Q: The target is an acyl-CoA thioesterase from Chloroflexota, and the binder is a 63-residue minibinder. Every change in binding discussed here is a computed prediction, as are the structures; none of it was measured.
Target: MEEKTLPYYHPITVRYADLDPQGHVNNAAYMTYLEAARLGYYERAGIWSPESGDHTGMVVAHAEIDFLAPIAYGQPLRVGVRLEKMGTKSMVFDFLVEAADGSRAFARGQSVMVAYDNATESSRPIPPEWREKLSEFEGNTKND
Starting binder: MKEEITVEELRELGYPAYEIEDFVLFIKRSSIGRLRISFDLKGKKFIIEIEKDGKVHVYELLN

The predicted pose of the binder on its target:
Amino acid sequence: MEEKTLPYYHPITVRYADLDPQGHVNNAAYMTYLEAARLGYYERAGIWSPESGDHTGMVVAHAEIDFLAPIAYGQPLRVGVRLEKMGTKSMVFDFLVEAADGSRAFARGQSVMVAYDNATESSRPIPPEWREKLSEFEGNTKND
Amino acid sequence: MKEEITVEELRELGYPAYEIEDFVLFIKRSSIGRLRISFDLKGKKFIIEIEKDGKVHVYELLN
């Protein structure tokens, strides 16, 4: 993932419960930051809103994270999010956990999301309206 | 190249046991298919892979 401006940044407030005994952010807590940032991305792109009730219509097939540096208590944070690739049923999102001013990276991550129909409990093609909205948000038309 | 090592061997190098437990709880709670974590420890690079059922594999990356 590049350190250049990404399409979306989600501010993160570190909570006391996120800290390990040494006062650094617990590594598993980074995953919750990625989740929050991804939902913020969905909402900004227009493919999901909290009012839609209960779920995003996607499942996480794979997640990965590369830890680069510990986050100290009091560090202002943000998570950058980019749609790297869009297939027929799947989307690959890249994440950058960094200082809120962009001066230092703490972790890089990636998630493979699969569009999912909870009623049939199966994967499904990415809805055409999602594809249109995501392409417009990213300014990227090559993922078809 | 990579070489599989035990969780206990990773703990003996100084990796906190609670981090692995927290990742296992996270993947189960979030219903993630698979989680891969990478990091440096004592000048070496390691990968922890956690499967959907909570099974943990640890690898040291070799040059």
The first candidate combines R34K, I37V and F39H, all on the binder's second strand. R34 pairs through its backbone with the target's A61 and A63, I37 packs against the target's I65 and F67, and F39 only grazes D66 and F67. How does it fare?

A: It is predicted to bind far more weakly, so the starting design remains the working design. K34 keeps the backbone pairing, V37 still reaches I65 and F67, and H39 even gains packing on F67. The contacts don't explain so large a drop, and the three changes can't be separated.

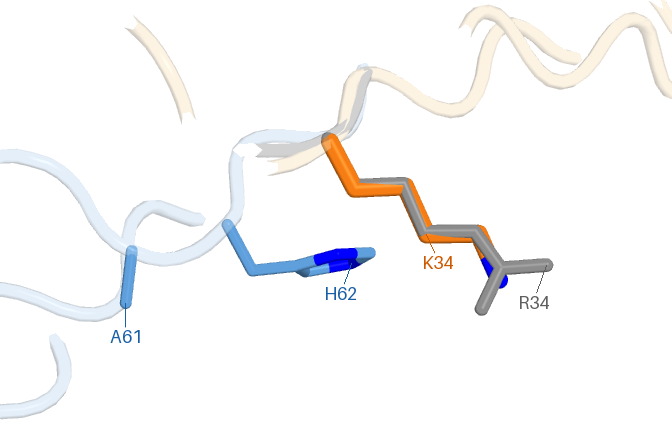
Close-up of R34K, with the old side chain gray, the new one orange and the target's A61 and H62 blue. Only one of the repeated predictions is pictured each time, with dashes for its possible hydrogen bonds; the description keeps to bonds found in a majority of the models.

Q: Next, Y15F and S38A. Y15, in a loop, brushes the target's N27. S38, on strand 2, pairs through its backbone with I65 and F67 and also hydrogen-bonds to D66.

A: Binding is predicted to be impaired, plainly but not drastically, and the working design stays. A38 keeps the backbone pairing and rests on D66 but can't hydrogen-bond to it. F15 has no steady contact, and the binder's unchanged Y18 loses a hydrogen bond to the target's Q22. Lost polar contacts may be the cause.

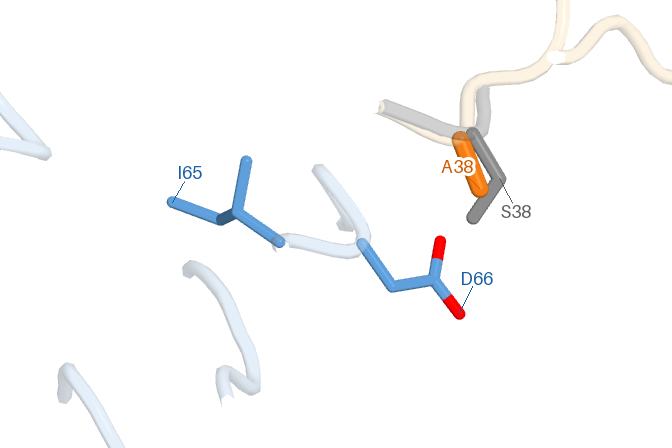
Close-up of S38A beside the target's I65 and D66.

Q: What about R36S with I37Q? R36 lies over the target's H62 and E64, forms a salt bridge with E64, and pairs through its backbone with A63 and I65. I37 packs on I65 and F67.

A: The calculation strongly disfavors this pair, and it is dropped. S36 keeps the backbone pairing and touches E64, but the salt bridge is gone; Q37 reaches only F67. Probably the site misses a positive charge facing E64, an apolar side chain at 37, or both.

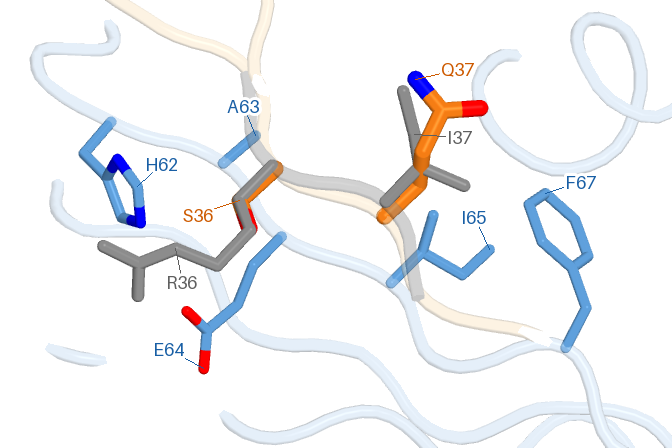
Close-up of R36S and I37Q near the target's H62, A63, E64, I65 and F67.

Q: Now R34H, R36K and S38I together. These are the same strand positions: R34 with its backbone pairing, R36 with its salt bridge to E64, and S38 with its hydrogen bond to D66.

A: This candidate is predicted to bind more tightly, and it becomes the working design. H34 adds a hydrogen bond to the target's H62 and packs on it. K36 still lies against E64, though without a modelled salt bridge, and I38 packs on E64 and D66. All the backbone pairing survives, while Y18 loses its bond to Q22. The added side-chain contacts at 34 and 38 may outweigh what is lost.

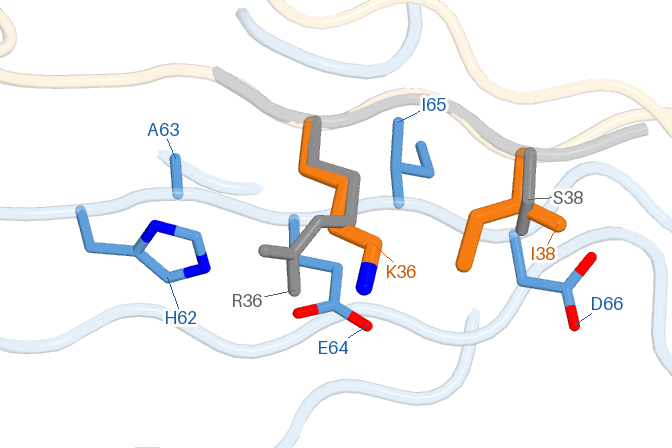
Close-up of R36K and S38I near the target's H62, A63, E64, I65 and D66.

Q: From that design, take D22E, L35K and F39M. D22, on helix 2, hydrogen-bonds to the target's N26; L35 packs on M31 and A63; F39 grazes F67.

A: It is predicted to be severely damaging, and the working design is unchanged. The model finds no placement of this binder it can trust, so there are no new contacts to read. A likely contributor is L35K, which puts a charge where leucine met apolar side chains.

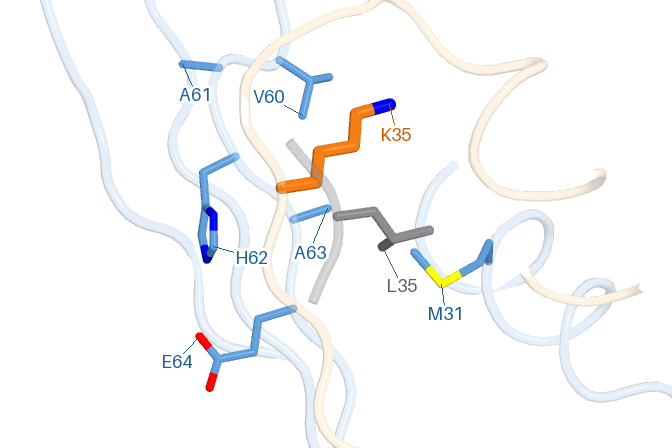
Close-up of L35K, laid onto the earlier design's pose, near the target's M31, A61, H62, A63 and E64.

Q: Then Y18H, H34Y and F39W. Y18, on helix 2, packs on the target's D20 and P21, H34 bonds to and packs on H62, and F39 still only grazes F67.

A: Predicted binding is far weaker, so none of these is kept. H18 merely skims N26, Y34 packs on H62 without the hydrogen bond, and W39 skims N27. The binder's own D40 also ends up near the target's D66, and that like-charge approach may contribute.

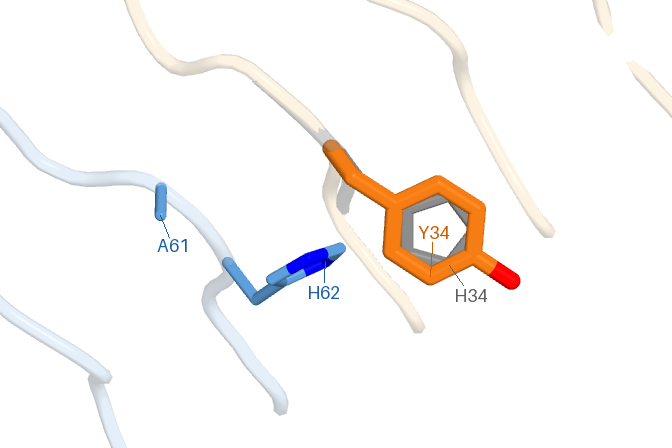
Close-up of H34Y beside the target's A61 and H62.

Q: How about F23Y and I37R? F23, on helix 2, sits among the target's N27, A28, M31 and F67, and I37 packs on I65 and F67.

A: The calculation disfavors it heavily, and the working design stands. Again the complex can't be placed with confidence. Arginine at 37 would bring a charge to the apolar I65 and F67, a plausible source of trouble, though F23Y could share the blame.

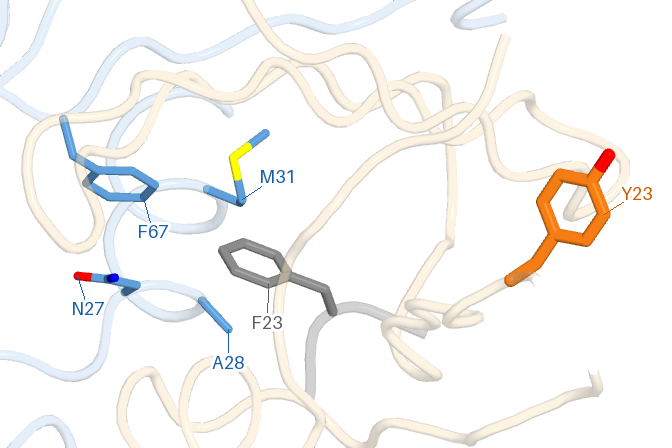
Close-up of F23Y, laid onto the earlier design's pose, near the target's N27, A28, M31 and F67.

Q: And L35R with I38M? L35 faces M31 and A63, while I38 packs on E64 and D66 and pairs through its backbone with I65 and F67.

A: Another large predicted loss, and the pair is set aside. No reliable pose emerges. As with the lysine tried at 35, a charged side chain probably suits the apolar surroundings poorly; what I38M does by itself remains unknown.

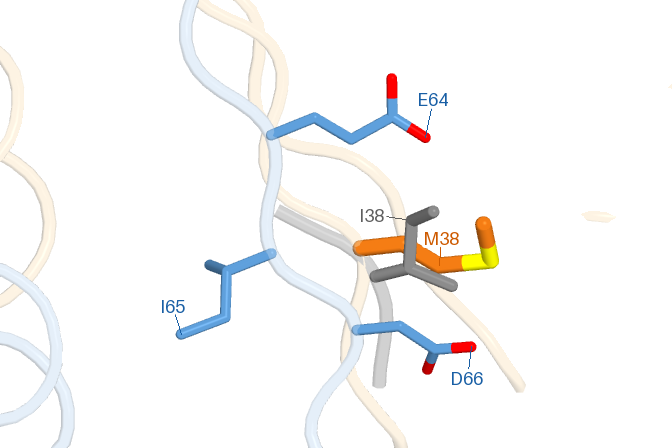
Close-up of I38M, laid onto the earlier design's pose, near the target's E64, I65 and D66.

Q: Consider D22L, I32V and F39Q. D22 hydrogen-bonds to N26, I32 sits in the loop before strand 2 and packs on V60 and A63, and F39 grazes F67.

A: Binding is predicted to be badly impaired, and the working design carries on. The pose is too uncertain to interpret. Leucine can't replace the hydrogen bond D22 makes to N26, which may matter here, but the three changes arrive together.

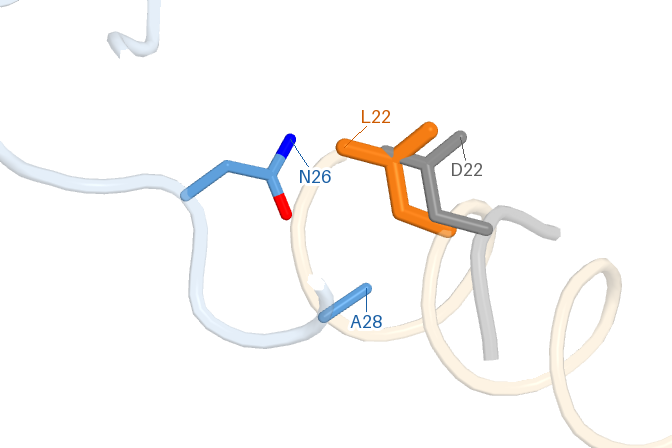
Close-up of D22L, laid onto the earlier design's pose, near the target's N26 and A28.

Q: Next come Y18N, E19Q and I38K. Y18 packs on D20 and P21. E19 bonds to and packs on N27 but lies near D20, a like charge. I38 packs on E64 and D66.

A: This one is predicted to be tolerated, with binding about the same; with no gain, it isn't adopted. N18 loses steady contact, Q19 keeps its hold on N27 without the like charge, and K38 rests on D66 but no longer on E64. Small gains and losses may cancel, with lysine's charge suiting the acidic D66.

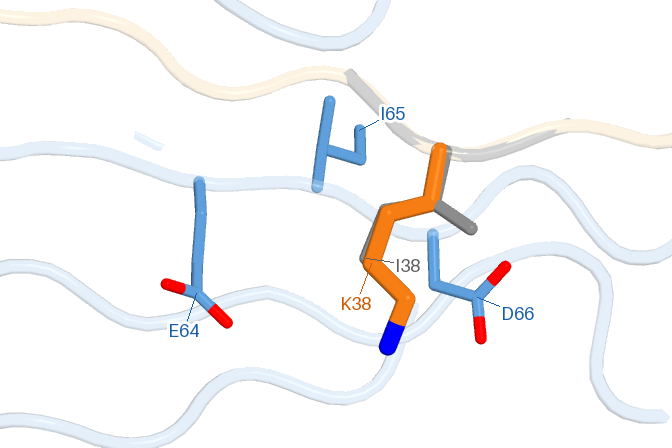
Close-up of I38K near the target's E64, I65 and D66.

Q: What do F26H and I37P do? F26, on helix 2, packs on the target's M31, and I37 on I65 and F67.

A: They are predicted to weaken binding greatly, so the working design is retained. H26 still packs on M31, but P37 hardly meets I65 and F67. Proline's rigid ring fits poorly in a strand, which is a likely reason.

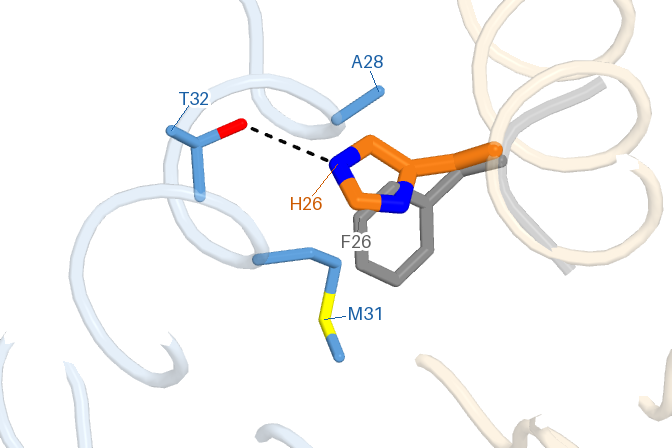
Close-up of F26H near the target's A28, M31 and T32.

Q: Now Y15E, K36R and I38A. Y15 brushes N27, K36 lies against E64 and pairs through its backbone with A63 and I65, and I38 covers E64 and D66.

A: The prediction is strongly unfavorable, and nothing carries forward. The model gives no dependable pose. K36R preserves the positive charge, so the smaller side chain at 38 is one suspect, but Y15E is not ruled out.

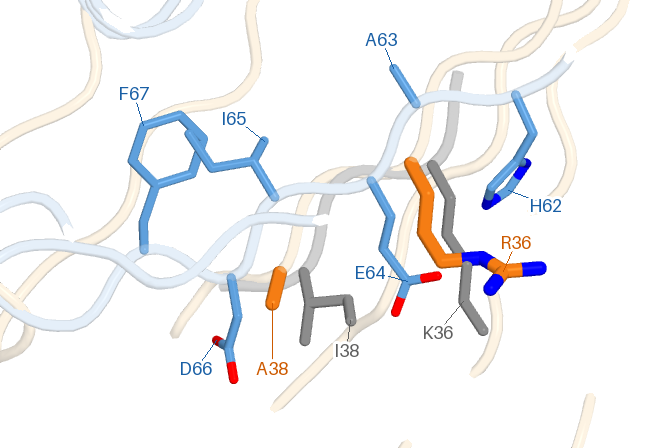
Close-up of K36R and I38A, laid onto the earlier design's pose, near the target's A63, E64, I65 and D66.

Q: Try F26R with L35F. F26 packs on M31; L35 packs on M31 and A63.

A: It is predicted to be highly damaging, and the working design remains. Yet R26 gains hydrogen bonds to T32 and to the backbone of A28, F35 extends to I65, and K36 now packs on H62. Meanwhile I37 loses I65 and I38 loses E64. The bulkier ring at 35 may disturb its neighbors.

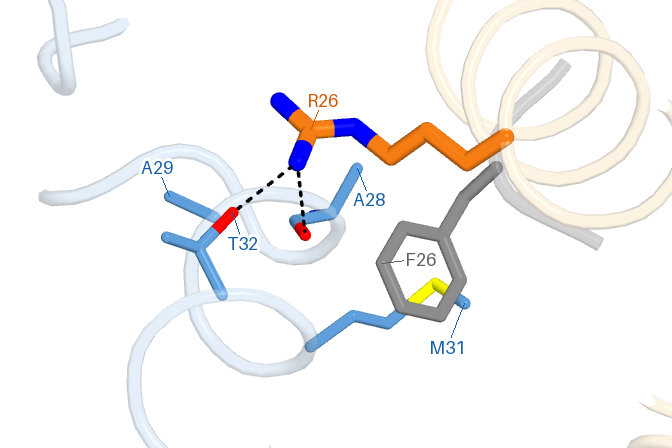
Close-up of F26R near the target's A28, A29, M31 and T32.

Q: And Y18F with F26E? Y18 packs on D20 and P21, F26 on M31.

A: The calculation sees essentially no change, so the working design is not replaced. F18 holds the same contacts. E26 still packs on M31 despite lying near the target's E35, a like charge, and I37 loses its packing on I65. Position 18 seems to need no hydroxyl, since the aromatic ring alone keeps the contact.

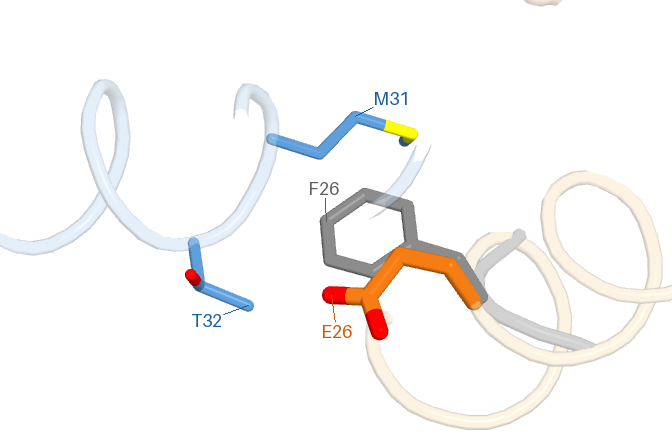
Close-up of F26E beside the target's M31 and T32.

Q: F26N, I37M and I38V form the next candidate. The old side chains pack on M31, on I65 and F67, and on E64 and D66, respectively.

A: Much weaker binding is predicted, and the candidate is rejected. N26 stays on M31, M37 keeps only F67, and V38 keeps only D66 along with its backbone pairing. K36 regains a salt bridge with E64, evidently not enough to compensate. Thinner apolar packing along the strand is a reasonable guess.

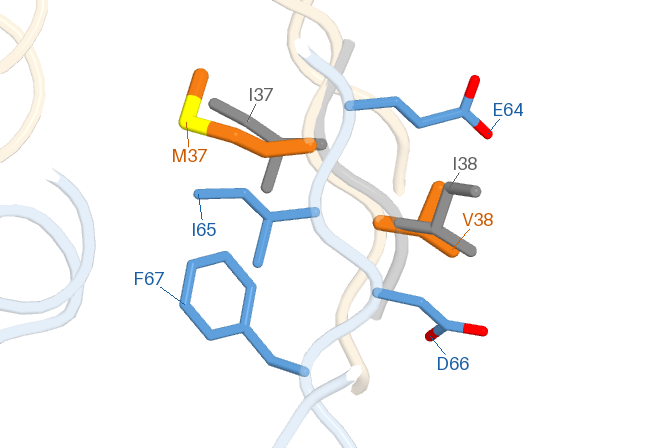
Close-up of I38V and I37M near the target's E64, I65, D66 and F67.

Q: What of R11L, S30A and S31N? R11, on helix 1, has no steady target contact. S30, at the end of helix 2, grazes E35, and S31, in the following loop, grazes V60.

A: This set is predicted to be advantageous, and it becomes the working design. The three residues' contacts are as slight as before, so the interface doesn't explain the gain. Alanine generally favors helices, so a steadier binder is possible.

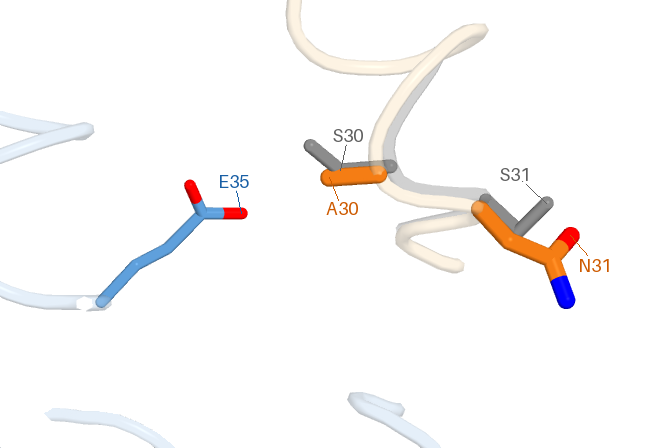
Close-up of S30A and S31N near the target's E35.

Q: From there, R29T and I38V. R29, on helix 2, skims T32; I38 packs on E64 and D66.

A: Predicted binding falls sharply, and the working design holds. T29 has no steady contact, V38 loses E64, and the unchanged F26 loses its packing on E35. Valine's smaller size may explain the lost E64 contact, but these modest losses hardly account for the size of the fall.

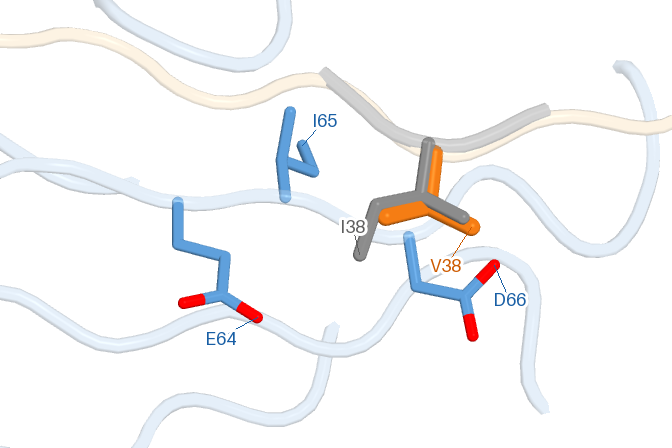
Close-up of I38V near the target's E64, I65 and D66.

Q: Then F26I, L35N and K36M. F26 packs on M31 and E35, L35 on M31 and A63, and K36 on E64.

A: It is predicted to impair binding severely, so all three are discarded. The model can't settle on a pose. Asparagine is polar where leucine was apolar, and methionine removes the positive charge near E64; either could contribute.

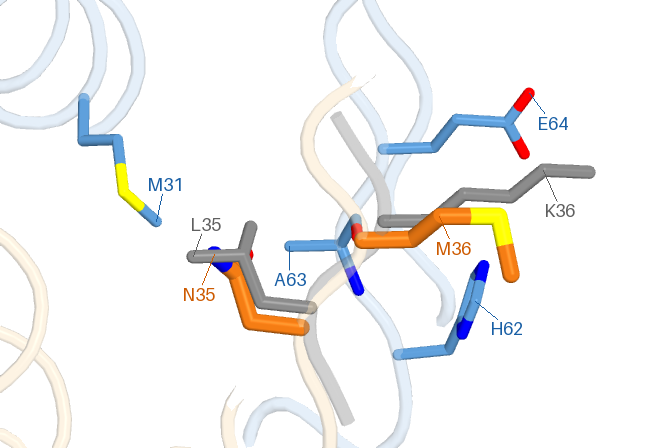
Close-up of K36M and L35N, laid onto the earlier design's pose, near the target's M31, H62, A63 and E64.

Q: Consider I20L and I32V. I20, on helix 2, has no steady target contact, while I32 packs on V60 and A63.

A: The pair is favored by the calculation, and it is carried forward. L20 still doesn't touch the target, and V32 keeps V60 but gives up A63. The contacts don't explain the improvement. I32V also appeared in the failed candidate with D22L and F39Q, so its own effect is unclear.

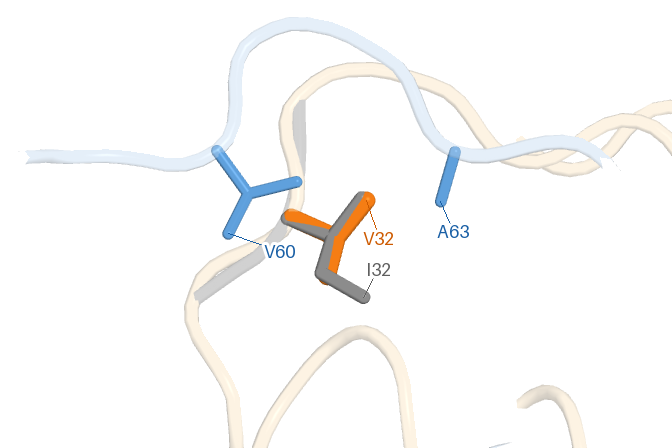
Close-up of I32V beside the target's V60 and A63.

Q: Which design is best overall, and how does it differ from the start?

A: The last working design is the best, and it is predicted to bind far more tightly than the start. It carries R11L, I20L, S30A, S31N, I32V, R34H, R36K and S38I.
Final binder: MKEEITVEELLELGYPAYELEDFVLFIKRANVGHLKIIFDLKGKKFIIEIEKDGKVHVYELLN

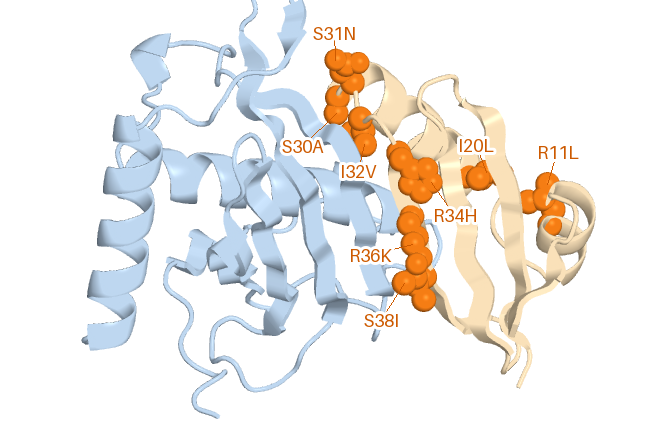
The whole final complex, with the target pale blue, the binder pale orange and the side chains that differ from the start as orange spheres.

Q: So what does this target want from a binder?

A: The predictions favor a strand running along the target's V60 to F67, with a helix over its N27 and M31. On the strand, the backbones of G33, H34, K36 and I38 pair with the target, so residues that suit a strand are the safer choice.

Between those, L35 and I37 face apolar surroundings. Every replacement tried there, whether charged, polar, larger or merely reshaped, sits in a candidate predicted to be far weaker. Other changes always came along, but keeping leucine and isoleucine is the cautious choice. At 36, a positive charge facing E64 looks useful: lysine is in the best design, while serine and methionine appear only in poor candidates. At 34, histidine can bond to H62. At 38, isoleucine does well and lysine seems tolerated, while alanine and valine appear only in losing company.

On the helix, keep F23 against N27, A28, M31 and F67, and D22 beside N26; their replacements fared badly, though never alone. Position 18 is more forgiving, since phenylalanine and asparagine both appear in candidates predicted to be about neutral. Position 26 accepts glutamate in one such candidate, so an aromatic there isn't strictly required.

Above all, avoid charges at 35 and 37 and proline within the strand. Residues away from the interface deserve attention too, because two of the three predicted improvements came with little or no gain in target contacts.